Interviewer: What is the target, and where does the binder sit?

Designer: It is the calponin-homology domain of cortexillin-1 from Dictyostelium discoideum. An antibody Fv is modelled against a mostly helical patch of its surface. All structures and binding effects here are computed rather than measured.

Interviewer: The target sequence is: IVQEKAFTAWVNSVLDKRGEKISDVGKDLSDGVKLIFFLELISSKKFNKKYDFEPKARINMIQNVALALKFLDEELKIKVQGIGSEDFVDNNKKMILGFLWTLYRKYR

The starting antibody is: VH: QITLKESGPTLVKPTQTLTLTCTFSGFSLSNNGIMVSWIRQPPGKALEWLASIDPNDNKDYNPSLKSRLTVTKDTSKNQVVLTMTNMDPVDTATYYCARAVVILIDYWGQGTLVTVSS VL: DIQMTQSPSSLSTSVGDRVTITCRASQDINSKLAWYQQKPGKAPKLLIYDATSLQSGVASRFSGSGSGTDFTFTISSLQPEDVATYFCQQYKSYPFTFGQGTKLEIK

Predicted structure:
Amino acid sequence: IVQEKAFTAWVNSVLDKRGEKISDVGKDLSDGVKLIFFLELISSKKFNKKYDFEPKARINMIQNVALALKFLDEELKIKVQGIGSEDFVDNNKKMILGFLWTLYRKYR
Amino acid sequence: QITLKESGPTLVKPTQTLTLTCTFSGFSLSNNGIMVSWIRQPPGKALEWLASIDPNDNKDYNPSLKSRLTVTKDTSKNQVVLTMTNMDPVDTATYYCARAVVILIDYWGQGTLVTVSS
Amino acid sequence: DIQMTQSPSSLSTSVGDRVTITCRASQDINSKLAWYQQKPGKAPKLLIYDATSLQSGVASRFSGSGSGTDFTFTISSLQPEDVATYFCQQYKSYPFTFGQGTKLEIK
Repeated sequence: IVQEKAFTAWVNSVLDKRGEKISDVGKDLSDGVKLIFFLELISSKKFNKKYDFEPKARINMIQNVALALKFLDEELKIKVQGIGSEDFVDNNKKMILGFLWTLYRKYR
Repeated sequence: QITLKESGPTLVKPTQTLTLTCTFSGFSLSNNGIMVSWIRQPPGKALEWLASIDPNDNKDYNPSLKSRLTVTKDTSKNQVVLTMTNMDPVDTATYYCARAVVILIDYWGQGTLVTVSS
Repeated sequence: DIQMTQSPSSLSTSVGDRVTITCRASQDINSKLAWYQQKPGKAPKLLIYDATSLQSGVASRFSGSGSGTDFTFTISSLQPEDVATYFCQQYKSYPFTFGQGTKLEIK
């Protein structure tokens, strides 16, 4: 609620550099696309894997998020425990906010 | 309704250790992105951030005071405790606890004046 | 540390007047600046965040502008209940730092 608004504002402050915007971090990272954009921007590292730019099916959204999480772990060397692709796709707000808090502390 | 209240001694002698307790209500220090911070204001001077603690027991300290500060929490009692060692008269200030959400302090306690003198 | 320099240190003006207070950061803080109101004997109250965004429940006569290093806080038409000290805070990086405050009084 209030945390969701604060994290949404932070994510938008980053996404603004790419001309992108979200309304709600609890829901708008679910297909992985904006999440990938966000990770590229905060890390200043390019995401070089293929992903679905407009996923329609749940499996394609899960695949996008899995690639983002793999990028985070393998390229950025950031360990975020206890969160999986389904947490983003299924709008698990608690897990998404925990993920974003870990990144905030790292990249603040 | 969100409230925070500071409690502890109002008079401390030089070299003593100050312990202040922040008791809060209307929110829990169990949700990621919520922090409790300590801020002080010496008379006639700017506010100075001291320390913060989050639900996962991550702590941040003002580097200029880090060796003297400890912040701890008791989530079940809705309390955060600040300890500051080796108090000196220049540490006389009003001490506040406050809630922060990610990047912003949005609710402050009323503050407690701590005077350090012999 | 990022130094926040606030001016003026005090201001005395009339009800209905436009009030302008400035805050300058020693380094670029983008828009990571908040404005607070503190009345005597009371807790500080957040008015403006992200330099320009009005906190929920805050009267529309309060506004903020600026980015980078130079920021302005404005009260469009001063009301008697606005007598307070106002201060800015940067939250770009730790340690978070505050302006020294502007004491606002009514003539």

How do we tell their residues apart?

Designer: H: marks the heavy chain, L: the light chain, and target residues have no prefix. Numbering runs sequentially along each chain, without an antibody numbering scheme. Each trial modifies the running best, initially the starting antibody, and is compared with it.

Interviewer: What happens with H:p.Asp60Trp + L:p.Tyr94Glu?

Designer: The pair is predicted to bind more weakly. H:Asp60, in CDR-H2, forms salt bridges with Arg105 and Arg108, while L:Tyr94, in CDR-L3, rests against Arg108. The variant has no reliable pose, but the new glutamate may not compensate for replacing a well-placed acid with bulky, neutral tryptophan.

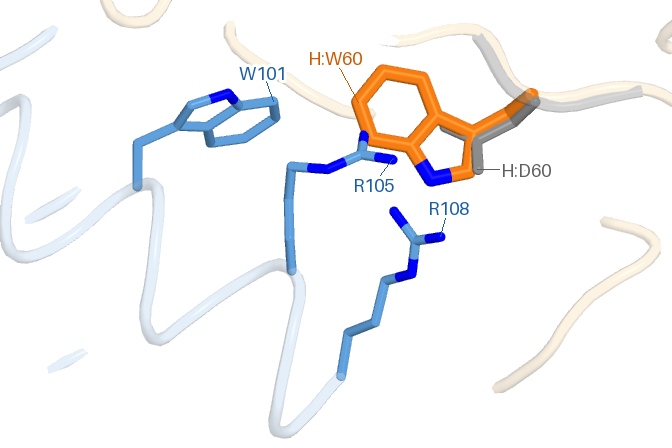
H:p.Asp60Trp is overlaid on the earlier pose by Trp101, Arg105 and Arg108, with the old side chain gray, the new orange and target residues blue. The close-ups each come from a single predicted structure, whose polar contacts are dashed; the discussion ignores those that don't recur across predictions.

Interviewer: And H:p.Gly33Ile + H:p.Arg99Tyr?

Designer: That is expected to reduce affinity. H:Gly33, in CDR-H1, only grazes Phe7 and Trp101, as H:Arg99, in CDR-H3, does Val2. The new contacts are uncertain, and either edit could disturb its loop.

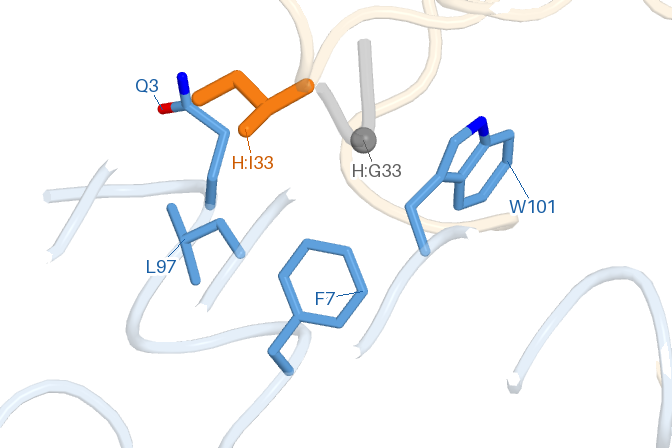
H:p.Gly33Ile is overlaid on the earlier pose near Phe7 and Trp101.

Interviewer: What about H:p.Arg99Gln alone?

Designer: It is predicted to be damaging, and the antibody cannot be placed with confidence. The arginine's faint contact with Val2 does not explain this; perhaps it supports the shape of CDR-H3.

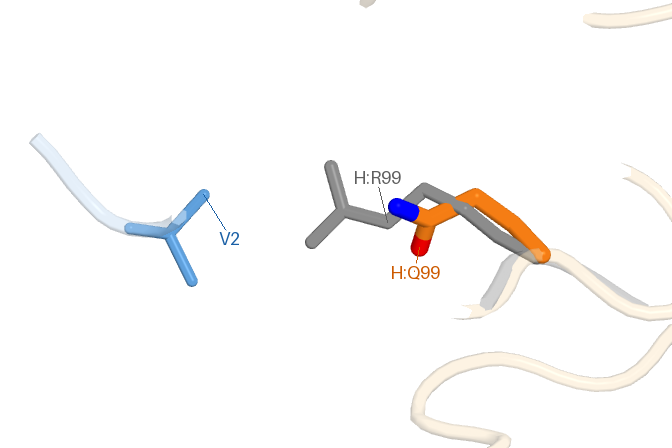
H:p.Arg99Gln is overlaid on the earlier pose beside Val2.

Interviewer: How does H:p.Asn58Glu fare?

Designer: Weaker binding is predicted. H:Asn58, in CDR-H2, lies against Arg105, so an acid looks chemically suitable. Yet no dependable pose emerges, leaving the result unexplained.

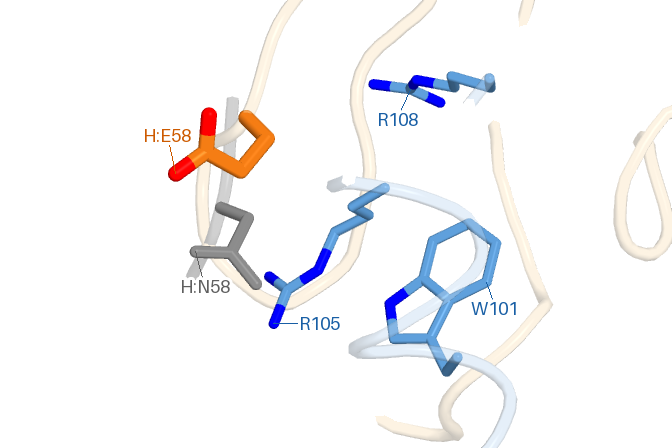
H:p.Asn58Glu is shown with Trp101, Arg105 and Arg108.

Interviewer: What does H:p.Asn32Met do?

Designer: This edit is expected to lower affinity. H:Asn32, in CDR-H1, sits against Gly98 and Trp101. Methionine replaces a short polar amide with a longer nonpolar chain, but without a trustworthy pose the cause is unclear.

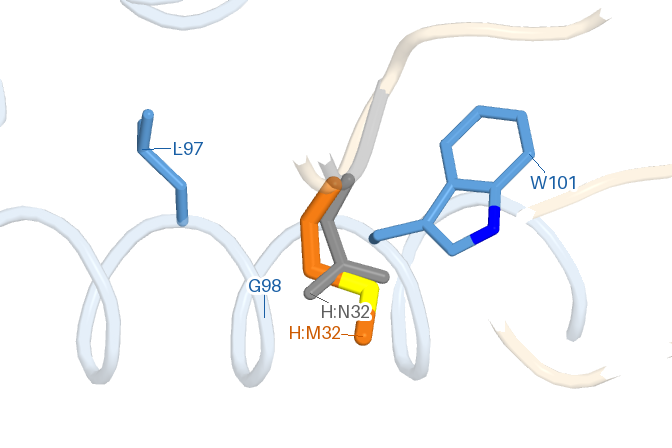
H:p.Asn32Met appears with Leu97, Gly98 and Trp101.

Interviewer: And H:p.Gly33Tyr?

Designer: The variant is predicted to bind more weakly, and its placement is unresolved. Glycine's light touch on Phe7 and Trp101 need not mean there is room for a ring. The loop may also need backbone angles that glycine adopts most easily.

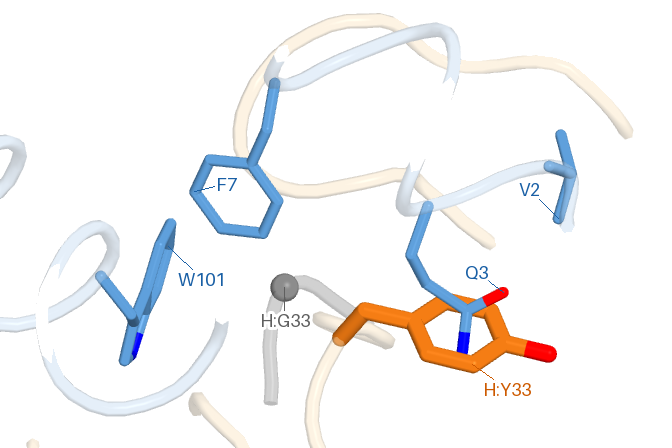
H:p.Gly33Tyr is superimposed on the earlier pose near Gln3, Phe7 and Trp101.

Interviewer: What comes of H:p.Gly33Leu + H:p.Val101Asn?

Designer: Together they are predicted to be damaging. H:Val101, in CDR-H3, leans on Val2 and Gln3. Asparagine makes that position polar, while leucine may crowd the glycine's site. With no credible new pose, either could be responsible.

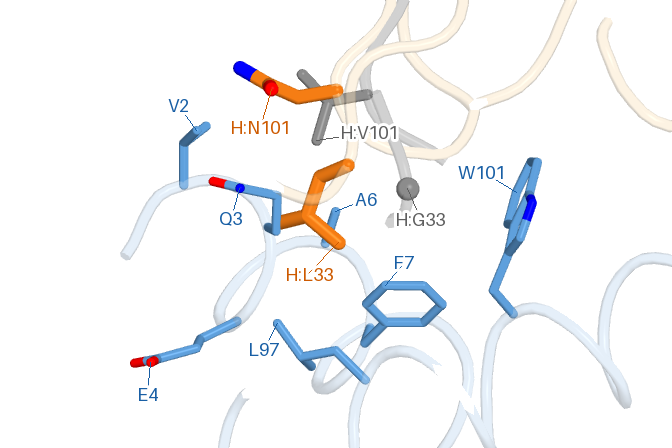
H:p.Gly33Leu + H:p.Val101Asn is overlaid on the earlier pose with Val2, Gln3, Phe7 and Trp101.

Interviewer: How about H:p.Gly33Pro + H:p.Val102Tyr?

Designer: Affinity is expected to fall. H:Val102, in CDR-H3, nestles against Ala6, Phe7 and Tyr104. Tyrosine brings bulk and a hydroxyl to that largely nonpolar patch, and proline restricts the CDR-H1 backbone. The resulting geometry is uncertain, and their effects cannot be separated.

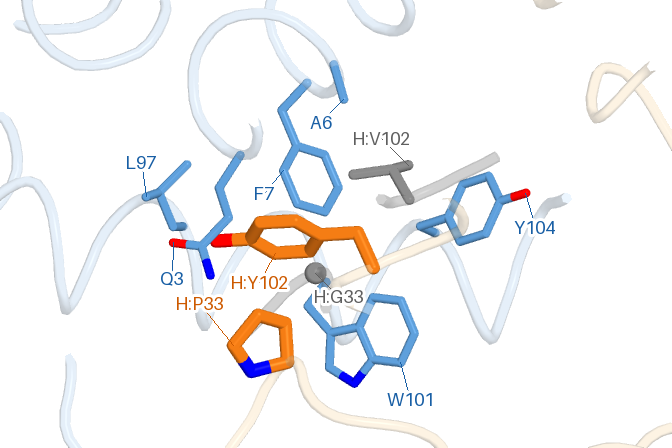
H:p.Gly33Pro + H:p.Val102Tyr is shown with Ala6, Phe7, Trp101 and Tyr104.

Interviewer: What about H:p.Ile34Ala + H:p.Asp54Tyr?

Designer: This pair is predicted to weaken binding. H:Ile34, in CDR-H1, contacts Gln3, and H:Asp54, in CDR-H2, lies against Trp101 and hydrogen-bonds to it. No firm pose results, but alanine plausibly gives up packing and tyrosine may disrupt that bond.

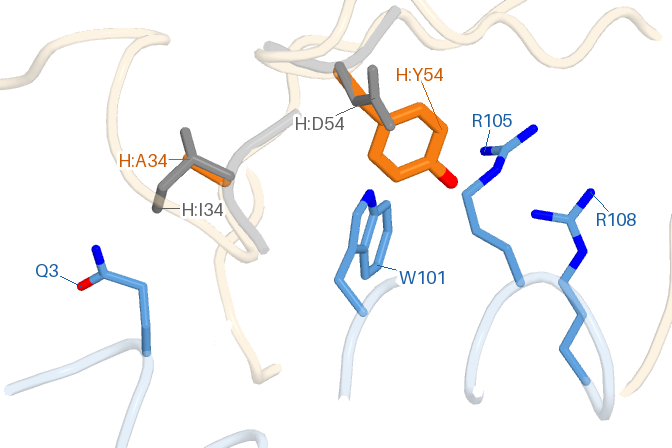
H:p.Ile34Ala + H:p.Asp54Tyr is overlaid on the earlier pose with Gln3, Trp101 and Arg105.

Interviewer: And H:p.Gly33Leu by itself?

Designer: It is predicted to be damaging even alone. Leucine should suit aromatic neighbors such as Phe7 and Trp101, yet no convincing complex emerges. As with tyrosine here, I infer a limit on space or backbone shape.

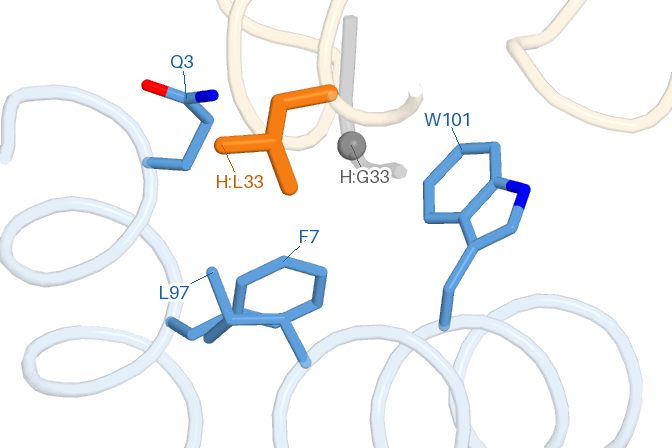
H:p.Gly33Leu is superimposed on the earlier pose near Phe7, Leu97 and Trp101.

Interviewer: What happens with H:p.Asp60Trp + H:p.Val102Phe?

Designer: The combination is expected to reduce affinity. Its contacts are unresolved, but tryptophan cannot keep the aspartate's salt bridges to Arg105 and Arg108. This trial does not isolate what phenylalanine does near Ala6, Phe7 and Tyr104.

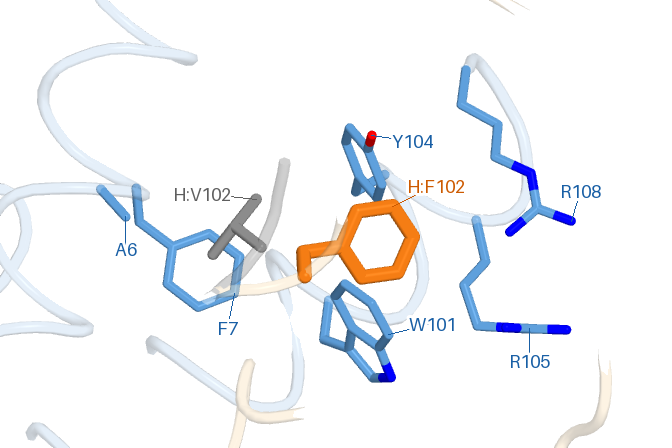
H:p.Val102Phe is overlaid on the earlier pose with Ala6, Phe7, Trp101 and Tyr104.

Interviewer: How does H:p.Lys59Leu + L:p.Tyr94Phe fare?

Designer: It is predicted to bind more weakly, so the start remains the running best. H:Lys59, in CDR-H2, only brushes Arg105, and L:Tyr94 rests on Arg108. The edits remove a charge and a hydroxyl, perhaps unhelpfully beside so polar a surface, though no reliable pose supports that reading.

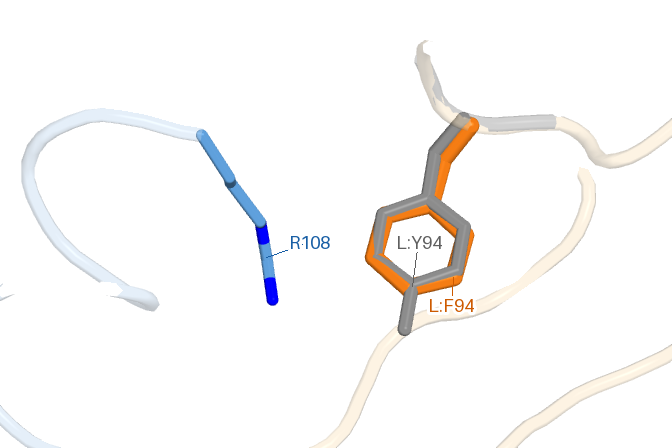
L:p.Tyr94Phe is overlaid on the earlier pose beside Arg108.

Interviewer: And H:p.Asn31Glu + H:p.Asn32Met?

Designer: This pair is predicted to bind more tightly and becomes the running best. In CDR-H1, H:Asn31 hardly reaches Gln3, whereas the longer glutamate hydrogen-bonds to it. H:Met32 lies against Leu97 and Gly98 instead of asparagine's Gly98 and Trp101, a suitable setting for a nonpolar chain. Since methionine alone fares worse, glutamate appears to tip the balance, though it may need its partner.

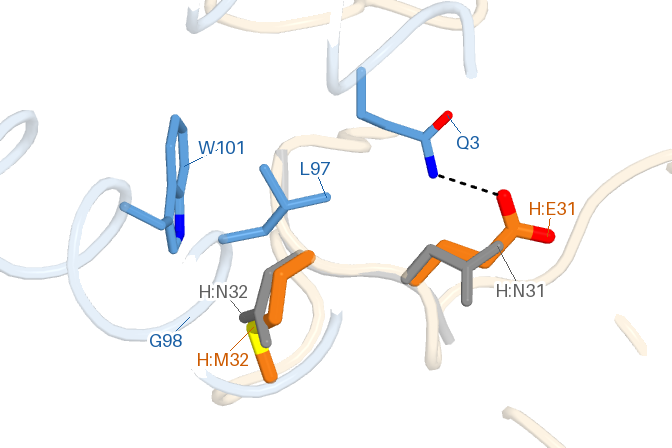
H:p.Asn31Glu + H:p.Asn32Met is shown with Gln3, Leu97, Gly98 and Trp101.

Interviewer: What does H:p.Gly33Pro + L:p.Tyr94Leu do?

Designer: A large loss of affinity is predicted. The glycine near Phe7 and Trp101 gives way to rigid proline, and the ring against Arg108 to an aliphatic chain with little to offer a cation. Both are plausible causes, but the new contacts cannot be assigned.

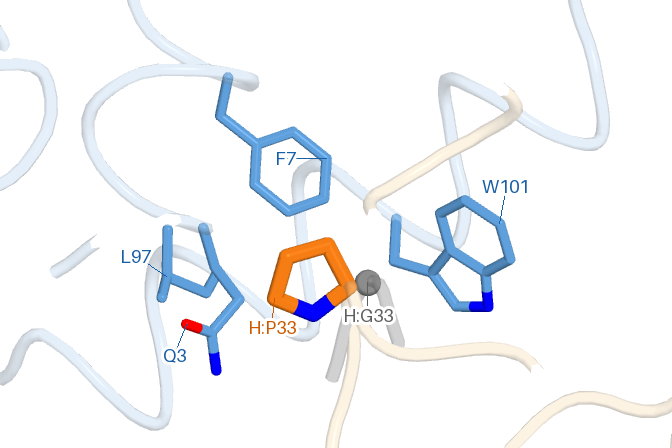
H:p.Gly33Pro is superimposed on the earlier pose near Phe7 and Trp101.

Interviewer: What about H:p.Met32Asn + H:p.Met35Trp?

Designer: It is predicted to be tolerated, with affinity about unchanged, but the pose differs. Beforehand, H:Met32 contacts Leu97 and Gly98, and H:Met35, also in CDR-H1, contacts Trp101. Afterwards, H:Asn32 hydrogen-bonds to the Gly82 backbone and lies against Gly82 and Ile83, while H:Trp35 meets Ile62 and hydrogen-bonds to Glu86. That says little about tolerance at the original site, and neither edit is kept.

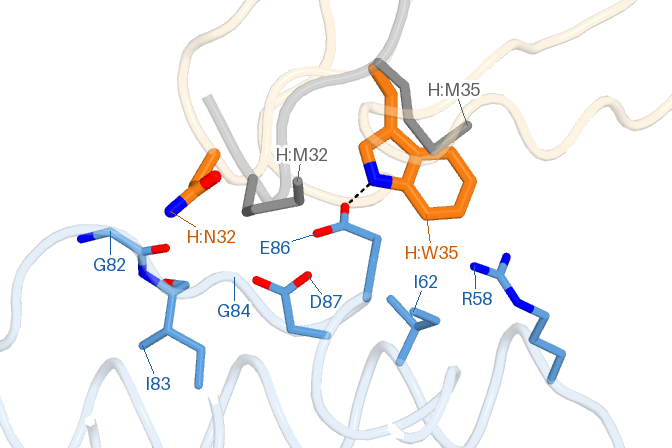
H:p.Met32Asn + H:p.Met35Trp is shown near Ile62, Gly82, Ile83 and Glu86, with the old binder laid onto the new pose.

Interviewer: How does H:p.Asn58Glu fare on this running best?

Designer: Here it is predicted to be advantageous, and it is carried forward. The contacts do not explain why: asparagine sits against Arg105, while glutamate only skims it. Longer-range charge attraction may help, but the same edit fares worse on the starting antibody, so any benefit seems to depend on the CDR-H1 edits.

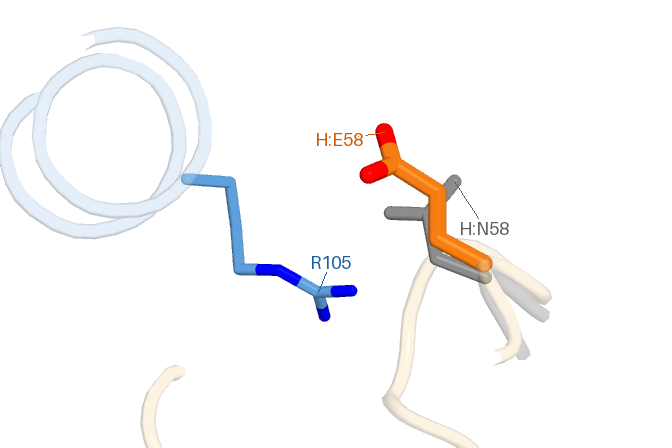
H:p.Asn58Glu is shown beside Arg105.

Interviewer: And H:p.Gly33Leu + H:p.Met35Glu?

Designer: That variant is predicted to bind far more weakly and is set aside. It has no dependable pose. Leucine again replaces the glycine, and a charge replaces the nonpolar chain against Trp101. Burying that acid could be costly, although its share is not isolated.

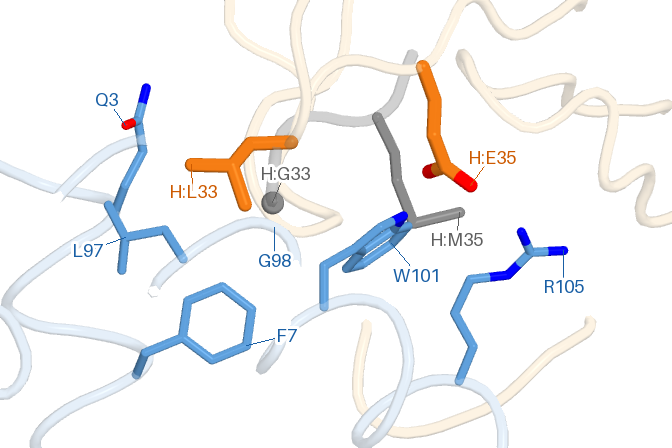
H:p.Gly33Leu + H:p.Met35Glu appears with Phe7, Leu97, Trp101 and Arg105.

Interviewer: What comes of H:p.Val102Phe + L:p.Tyr94Asp?

Designer: It is expected to enhance affinity greatly, and both edits are kept. In the running best, H:Val102 touches Ala6, Phe7, Trp101 and Tyr104. Phenylalanine retains these and reaches Trp10, apparently filling the aromatic patch more fully. L:Asp94 turns simple packing against Arg108 into a salt bridge, while H:Ile103 loses its contact with Tyr104. Both edits make chemical sense, but neither can take sole credit.

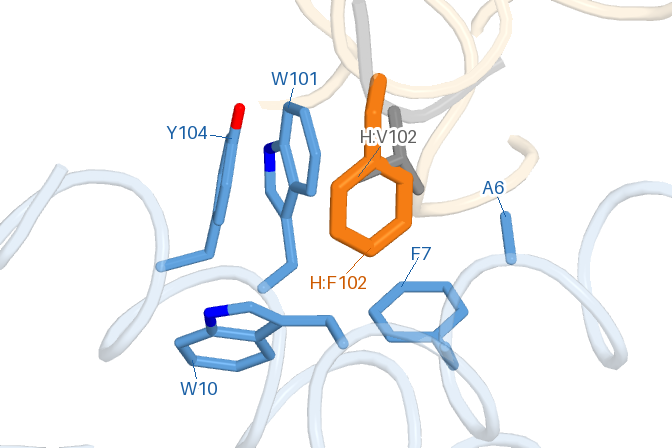
H:p.Val102Phe is shown with Ala6, Phe7, Trp10, Trp101 and Tyr104.

Interviewer: Which design is best overall?

Designer: The one carrying H:p.Asn31Glu + H:p.Asn32Met + H:p.Asn58Glu + H:p.Val102Phe + L:p.Tyr94Asp. It is predicted to bind far more tightly than the start, with a confidently modelled interface.

Its sequence is: VH: QITLKESGPTLVKPTQTLTLTCTFSGFSLSEMGIMVSWIRQPPGKALEWLASIDPNDEKDYNPSLKSRLTVTKDTSKNQVVLTMTNMDPVDTATYYCARAVFILIDYWGQGTLVTVSS VL: DIQMTQSPSSLSTSVGDRVTITCRASQDINSKLAWYQQKPGKAPKLLIYDATSLQSGVASRFSGSGSGTDFTFTISSLQPEDVATYFCQQYKSDPFTFGQGTKLEIK

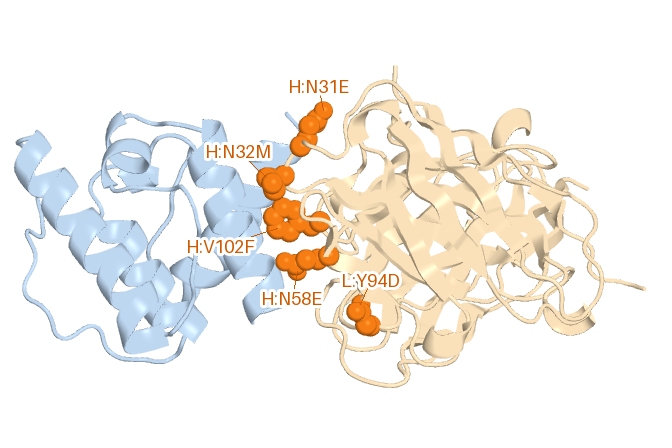
The whole final complex shows the target in pale blue, the binder in pale orange and the side chains differing from the start as orange spheres.

Interviewer: So what does this target want from a binder?

Designer: The predictions favor nonpolar side chains on its hydrophobic helical surface and acids facing its arginines. An aromatic H:Phe102 lies among Ala6, Phe7, Trp10, Trp101 and Tyr104. Flexible H:Met32 covers Leu97, Gly98 and Trp101, H:Met35 also meets Trp101, and H:Val101 rests on Val2.

Among the acids, H:Asp54 hydrogen-bonds to Trp101, and in the final model it joins H:Glu58 and H:Asp60 in salt bridges to Arg105. H:Asp60 and L:Asp94 pair with Arg108. The hydrogen bond from H:Glu31 to Gln3 is not among the final contacts, so its lasting role is less clear.

The predictions argue for keeping H:Gly33 and H:Arg99, however slight their contacts. More tentatively, since the evidence comes from paired edits, they disfavor bulky aromatics in place of H:Asp54 or H:Asp60, and charged or polar replacements for H:Met35 or H:Val101. They also favor H:Met32 and H:Glu58 only alongside other edits, so avoid judging a side chain apart from its neighbors.